# Designing a minibinder against a VOC domain-containing protein

The starting design is a helical minibinder of 69 residues that lays its second helix across the target, a VOC domain-containing protein. All structures here are predicted, and every binding outcome is computed from their interfaces rather than measured.

Target sequence: MRRIALVTLVVDDYDAAIRFYTDALGFRLVEDTPRPDGSRWVVVEPGTGSGAALLLARAKDGAQRARVGDQTGGRVGFFLHTDDFARDHARMRAAGVTFLEEPRHEPYGSVAVFQDLYGNRWDLLQPAAPAPGPSGA

Starting design: GYLSLEEIAEEAKGTGEEFQAERAKSLLRKAAEKVPGLSEEKEERFLKEVEKAKNVEEALEVYEKHVLQ

At one end of the interface, binder Gly14 and Gly16 make backbone hydrogen bonds to target Thr98 and Gly96, and binder Phe19 rests on a hydrophobic patch. In the middle, binder Glu22, Arg23, Ser26 and Arg29 gather around target Tyr118 and Asp12. At the other end, binder Lys30 meets target Ala66 and Val68, while binder Glu33 and Glu43 form salt bridges with target Arg65.

Each round makes substitutions in the working design, meaning the best binder so far, and is judged against it.

## The ends of helix 2 and the surrounding scaffold

Round 1 makes Phe19Trp, and predicted binding is stronger. The phenylalanine lies against target Phe20, Ala24 and Leu117. Tryptophan keeps these, reaches target Arg19 and Gly96, and hydrogen-bonds to the backbone of Ala95. Its larger ring and NH donor probably suit a greasy patch edged by backbone carbonyls. Binder Glu22 loses touch with target Tyr118 in this model, but Trp19 is carried forward.

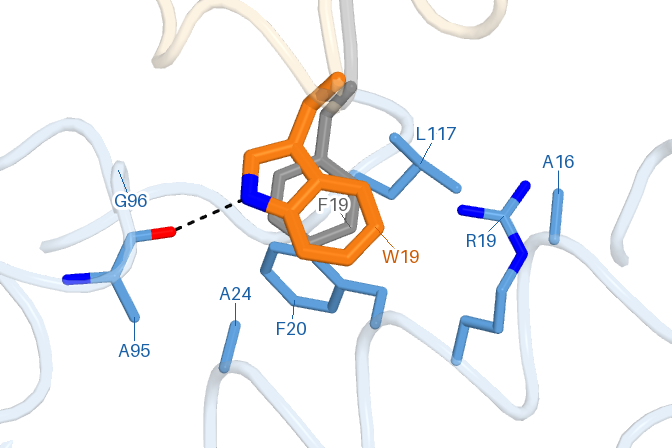
Phe19Trp, with the old side chain in gray, the new one in orange, and target residues including Phe20, Ala95 and Leu117 in blue. These views use one predicted model apiece and draw its polar contacts as dashes; the text goes by what most predictions agree on, which may be fewer bonds.

Round 2, Glu11Leu/Trp19Phe, ranks far worse. Binder Glu11 only grazes target Gln115, and leucine there finds no lasting partner. Restoring phenylalanine gives up the contacts with target Ala95 and Gly96. Round 1 suggests that this reversal contributes to the drop, though Leu11 may add to it.

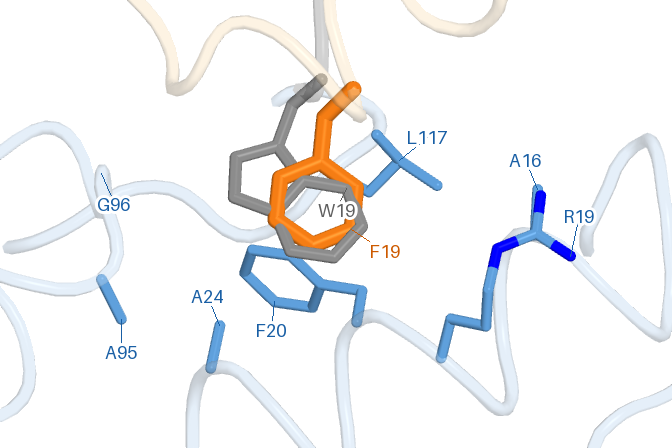
Trp19Phe among target residues including Phe20, Ala24, Ala95 and Leu117.

With Glu33Leu in round 3, the design ranks better. Glutamate touches target Gly62 and pairs with Arg65, whereas leucine settles against Gly62, Arg65 and Ala66. Covering this small nonpolar surface may be worth more than a salt bridge that competes with water. Leu33 joins the working design.

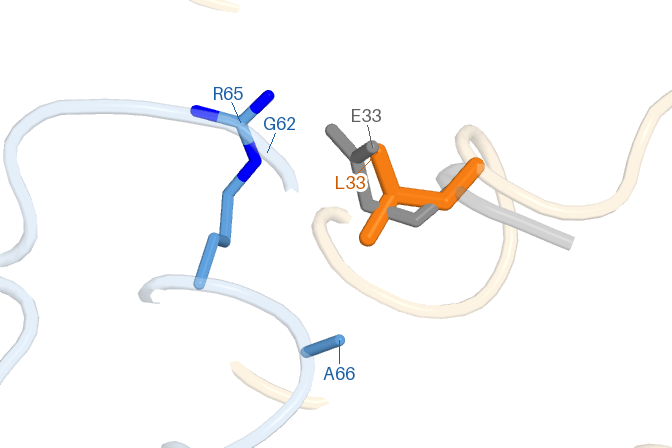
Glu33Leu beside target Gly62, Arg65 and Ala66.

Glu64Lys, in round 4, leaves predicted binding about the same. This position lies on binder helix 4, and neither side chain engages the target consistently, which likely explains why reversing the charge matters little. Glu64 stays.

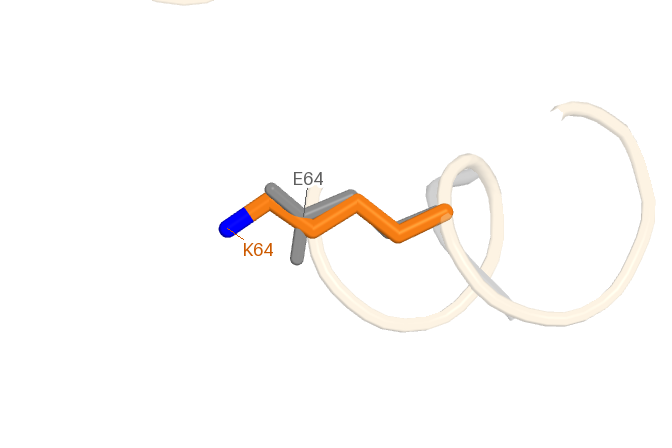
Glu64Lys, with no target residue near enough to draw.

Round 5 combines Thr15Met/Glu43Gln and strengthens predicted binding. In the binder's loop, Thr15 only skims target Gly96 and Thr98, while the longer, nonpolar methionine reaches Leu117. On helix 3, Gln43 gives up the salt bridge to target Arg65 and hardly meets it. The new hydrophobic contact is a plausible cause, but neither substitution is tested alone. Both are kept.

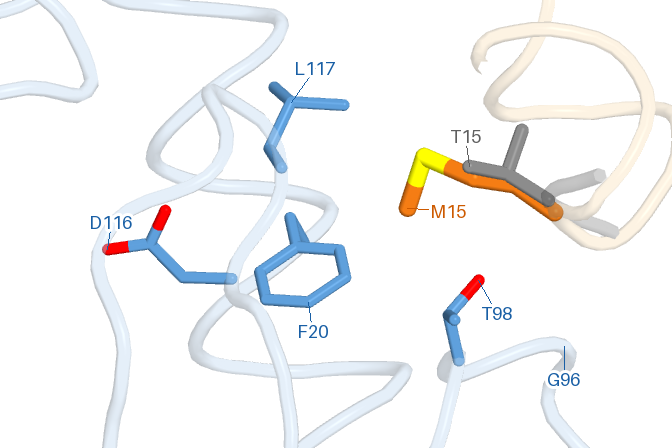
Thr15Met near target Phe20, Gly96, Thr98 and Leu117.

In round 6, Leu33Gln ranks about level with the working design. Glutamine stays against target Gly62 and hydrogen-bonds to its backbone and to Arg65. These polar bonds appear to compensate for the lost leucine packing, so the site need not have a hydrophobic partner. Leu33 remains.

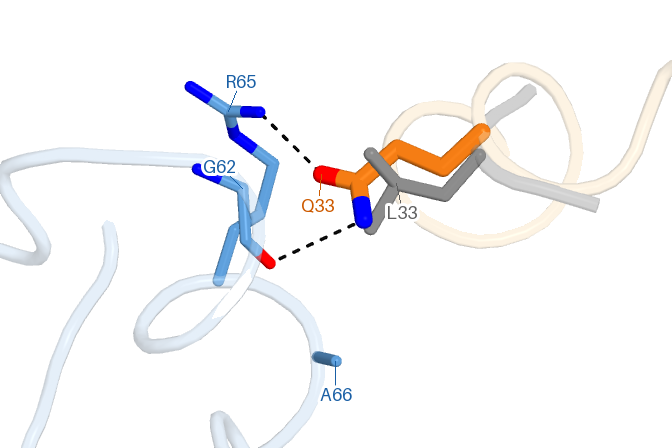
Leu33Gln facing target Gly62, Arg65 and Ala66.

Predicted binding weakens with Leu33Ile in round 7. Isoleucine meets target Gly62, Arg65 and Ala66 just as leucine does, so the contacts do not explain the difference. Branching at the beta carbon, next to the backbone, may suit this helical position less well.

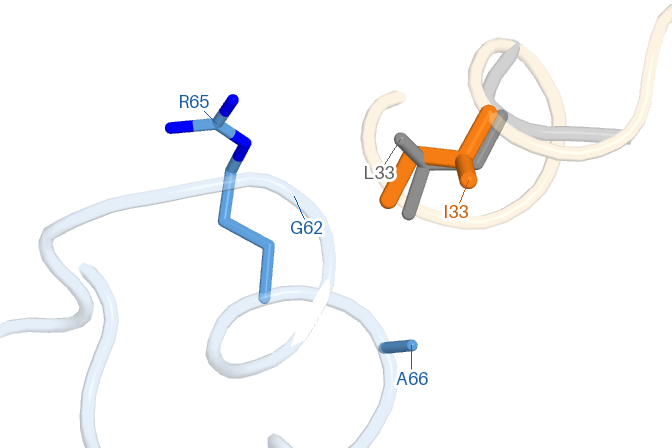
Leu33Ile against target Gly62, Arg65 and Ala66.

## Around target Tyr118 and Ala66

Round 8 introduces Glu22Arg, which ranks far worse. In the current working design, Glu22 lies against target Ala16, Leu117 and Tyr118 and hydrogen-bonds to the tyrosine. It also sits near the like-charged target Asp12, so a positive residue might seem attractive. However, the arginine variant cannot be placed reliably on the target, leaving its contacts unknown. The glutamate's fit may outweigh any repulsion.

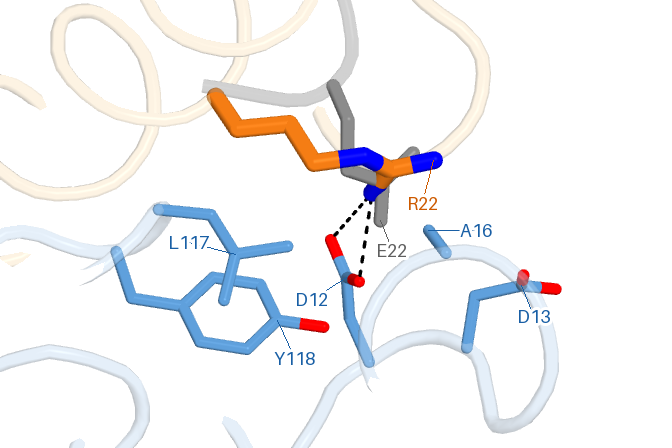
Glu22Arg with target Asp12, Ala16, Leu117 and Tyr118.

Met15Tyr gives weaker predicted binding in round 9. Tyrosine retains methionine's contact with target Leu117, adds Thr98, and hydrogen-bonds to Gln115 and the backbone of Asp116. Meanwhile, binder Glu22 separates from target Tyr118. The bulky ring may gain its local contacts by shifting the middle of the interface.

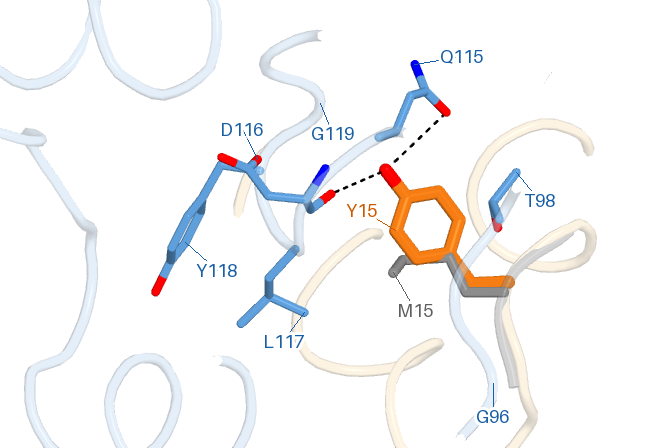
Met15Tyr near target Thr98, Gln115, Asp116 and Leu117.

The pair Arg23Gln/Leu33Ala ranks far worse in round 10. Binder Arg23 hydrogen-bonds to target Gln115 and leans on Tyr118, while glutamine only brushes that region. Ala33 keeps target Gly62 and Ala66 but misses Arg65, and binder Glu22 again leaves target Tyr118. Both side chains are shortened, and this round alone cannot divide the loss between them.

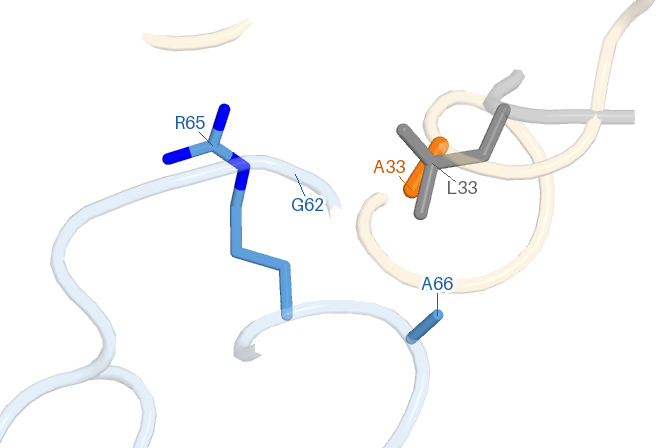
Leu33Ala opposite target Gly62, Arg65 and Ala66.

Round 11 tries Leu33Val, and predicted binding is much weaker. Valine touches target Gly62 and Ala66 but lacks leucine's contact with Arg65. Farther away, binder Glu22 and Arg23 lose their hydrogen bonds to target Tyr118 and Gln115. A short, beta-branched residue here may alter how the whole helix sits.

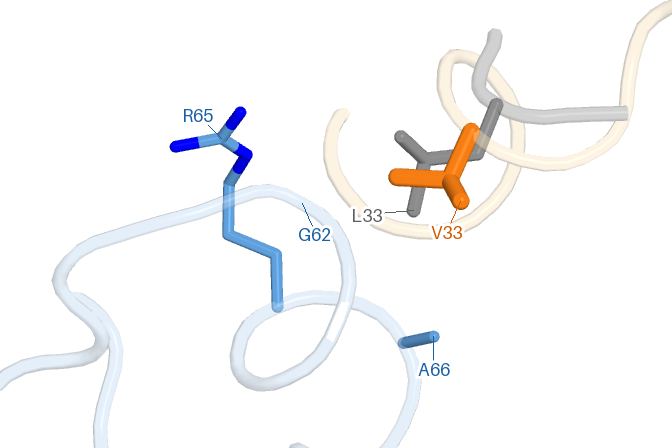
Leu33Val next to target Gly62, Arg65 and Ala66.

In round 12, Glu22Asp/Arg23Met ranks far below the working design. Aspartate keeps target Ala16 and Leu117 and gains a salt bridge to target Arg19, but no longer bonds to Tyr118. Methionine cannot reproduce arginine's hydrogen bond to target Gln115 and makes only glancing contacts. Neither position now holds Tyr118, a likely cost, although the two substitutions are not separated.

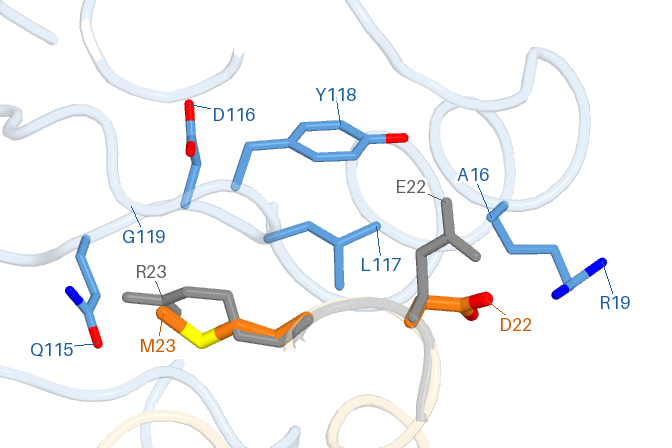
Glu22Asp/Arg23Met with target residues including Arg19, Gln115 and Tyr118.

Lys30Met weakens predicted binding in round 13. Both side chains lie along target Ala66, but only lysine hydrogen-bonds to the backbone of Val68. Methionine has similar reach without the amine, which suggests that the polar tip matters. The bonds from binder Glu22 and Arg23 to the side chain of target Tyr118 and to Gln115 also disappear.

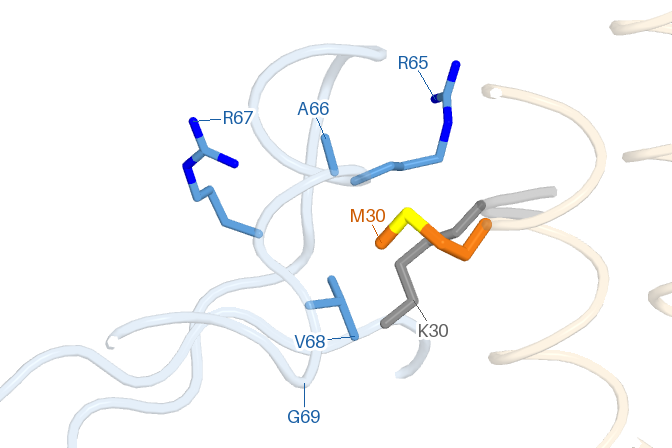
Lys30Met alongside target Ala66, Val68 and their neighbors.

With Arg23Asn, round 14 ranks worse. Asparagine finds a hydrogen bond to the backbone of target Leu117, but gives up arginine's bond to Gln115 and its contact with Tyr118. The shorter side chain seems unable to supply both the packing surface and the distant donor.

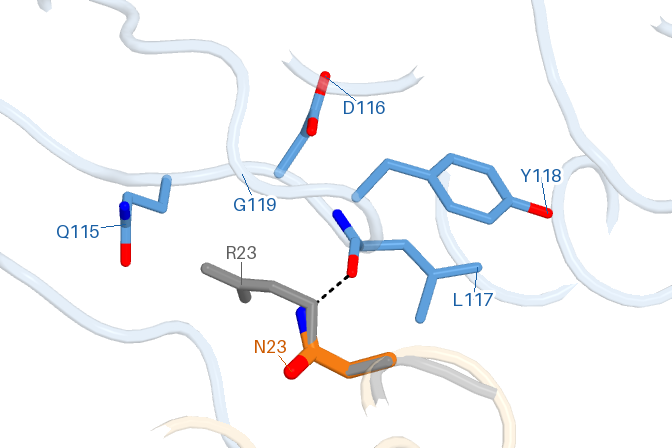
Arg23Asn near target Gln115, Leu117 and Tyr118.

## The binder loop and the surface by target Gly62

Round 15 makes Gly16Val, and predicted binding falls sharply. Glycine forms a backbone-to-backbone hydrogen bond with target Gly96, which valine scarcely reaches. Binder Gly14 also loses its bond to target Thr98, and Met15 picks up target Asp23 and Ala95. The loop probably needs glycine's small size or flexibility to align with the target backbone.

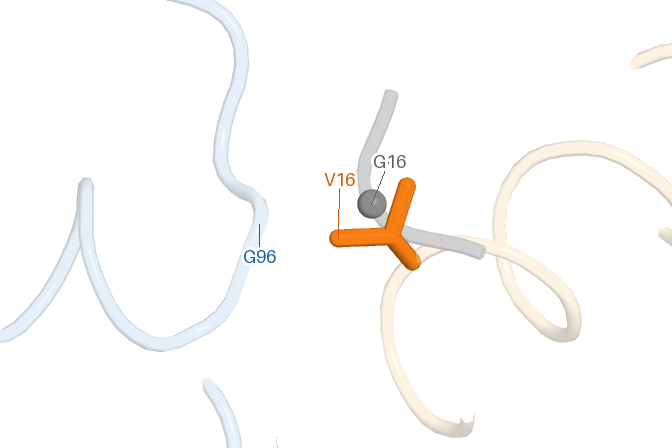
Gly16Val beside target Gly96.

Met15Arg, in round 16, ranks far worse. Arginine trades methionine's contact with target Leu117 for a salt bridge to target Asp23. Binder Glu18 gains another to target Arg19, while Glu22 parts from target Tyr118. The new charge pairs appear to come with a less favorable seating of the binder.

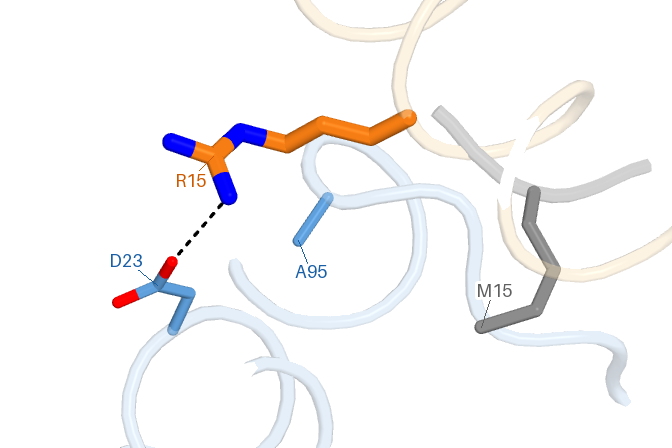
Met15Arg with target Asp23 and Ala95, the old binder overlaid on the new pose.

Round 17 tests Leu33Ala alone, and it ranks worse. Alanine still meets target Gly62, Arg65 and Ala66, though it presumably covers less of them, and binder Glu22 loses target Tyr118. The drop is smaller than in round 10, implying that Arg23Gln adds to the loss there.

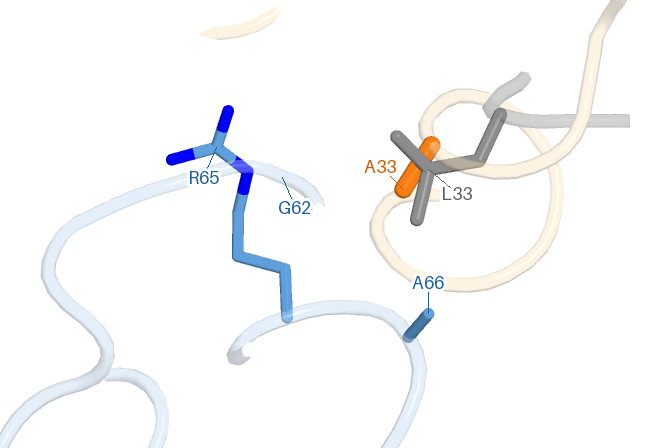
Leu33Ala with target Gly62, Arg65 and Ala66.

Predicted binding is much weaker with Leu33Phe in round 18. The ring touches target Gly62 and Arg65 but loses Ala66. Binder Leu47 also comes away from target Arg65, as Glu22 does from target Tyr118. Phenylalanine may be too bulky to let the helices sit close.

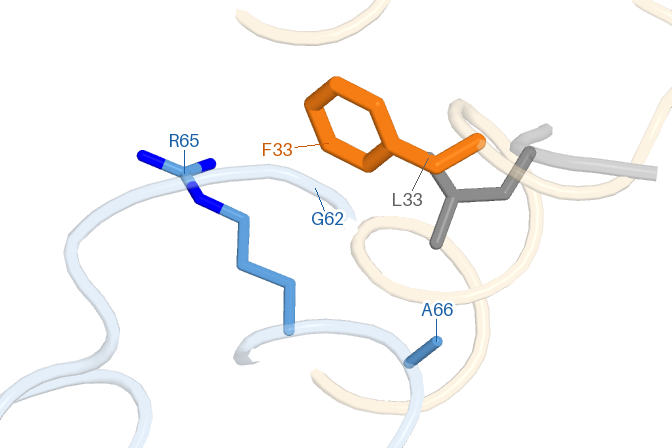
Leu33Phe by target Gly62, Arg65 and Ala66.

## The whole interface

The best design overall is the one from round 5, carrying Thr15Met/Phe19Trp/Glu33Leu/Glu43Gln. It ranks far better than the start, and its interface is predicted with confidence.

Final design: GYLSLEEIAEEAKGMGEEWQAERAKSLLRKAALKVPGLSEEKQERFLKEVEKAKNVEEALEVYEKHVLQ

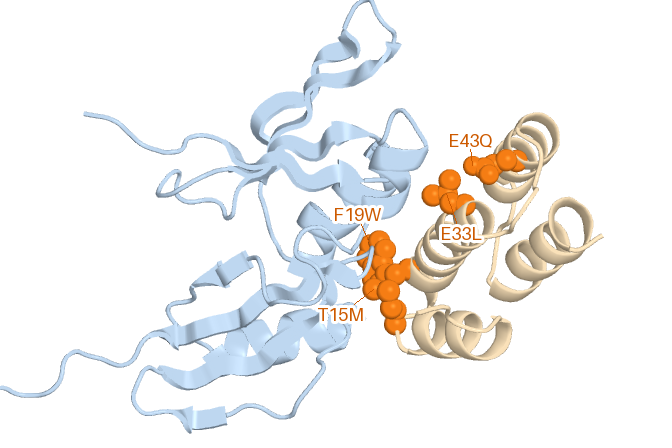
The final complex, with the target in pale blue, the binder in pale orange and the substituted side chains as orange spheres.

At the loop end, the predictions favor tryptophan at binder position 19, covering the patch around target Phe20 and Leu117 while bonding to the backbone of Ala95. They favor glycine at 16, with the backbone bonds from positions 14 and 16 intact. Flexible, nonpolar methionine at 15 outranks tyrosine and arginine, although its gain over threonine is seen only together with Gln43.

Along helix 2, they favor long polar side chains: Glu22 and Arg23 around target Tyr118 and Gln115, and Lys30 reaching the backbone of target Val68. Binder Ser26 and Arg29 hold target Asp12, but are never varied. Position 33 does best with a medium-sized, uncharged residue without beta branching, either leucine or glutamine.

The predictions disfavor small, beta-branched or aromatic residues at 33, shortening Arg23, removing the amine of Lys30, and reversing the charge of Glu22. Extra hydrogen bonds or salt bridges are no guarantee of stronger predicted binding, since several variants gain them while losing contact with target Tyr118 and rank worse.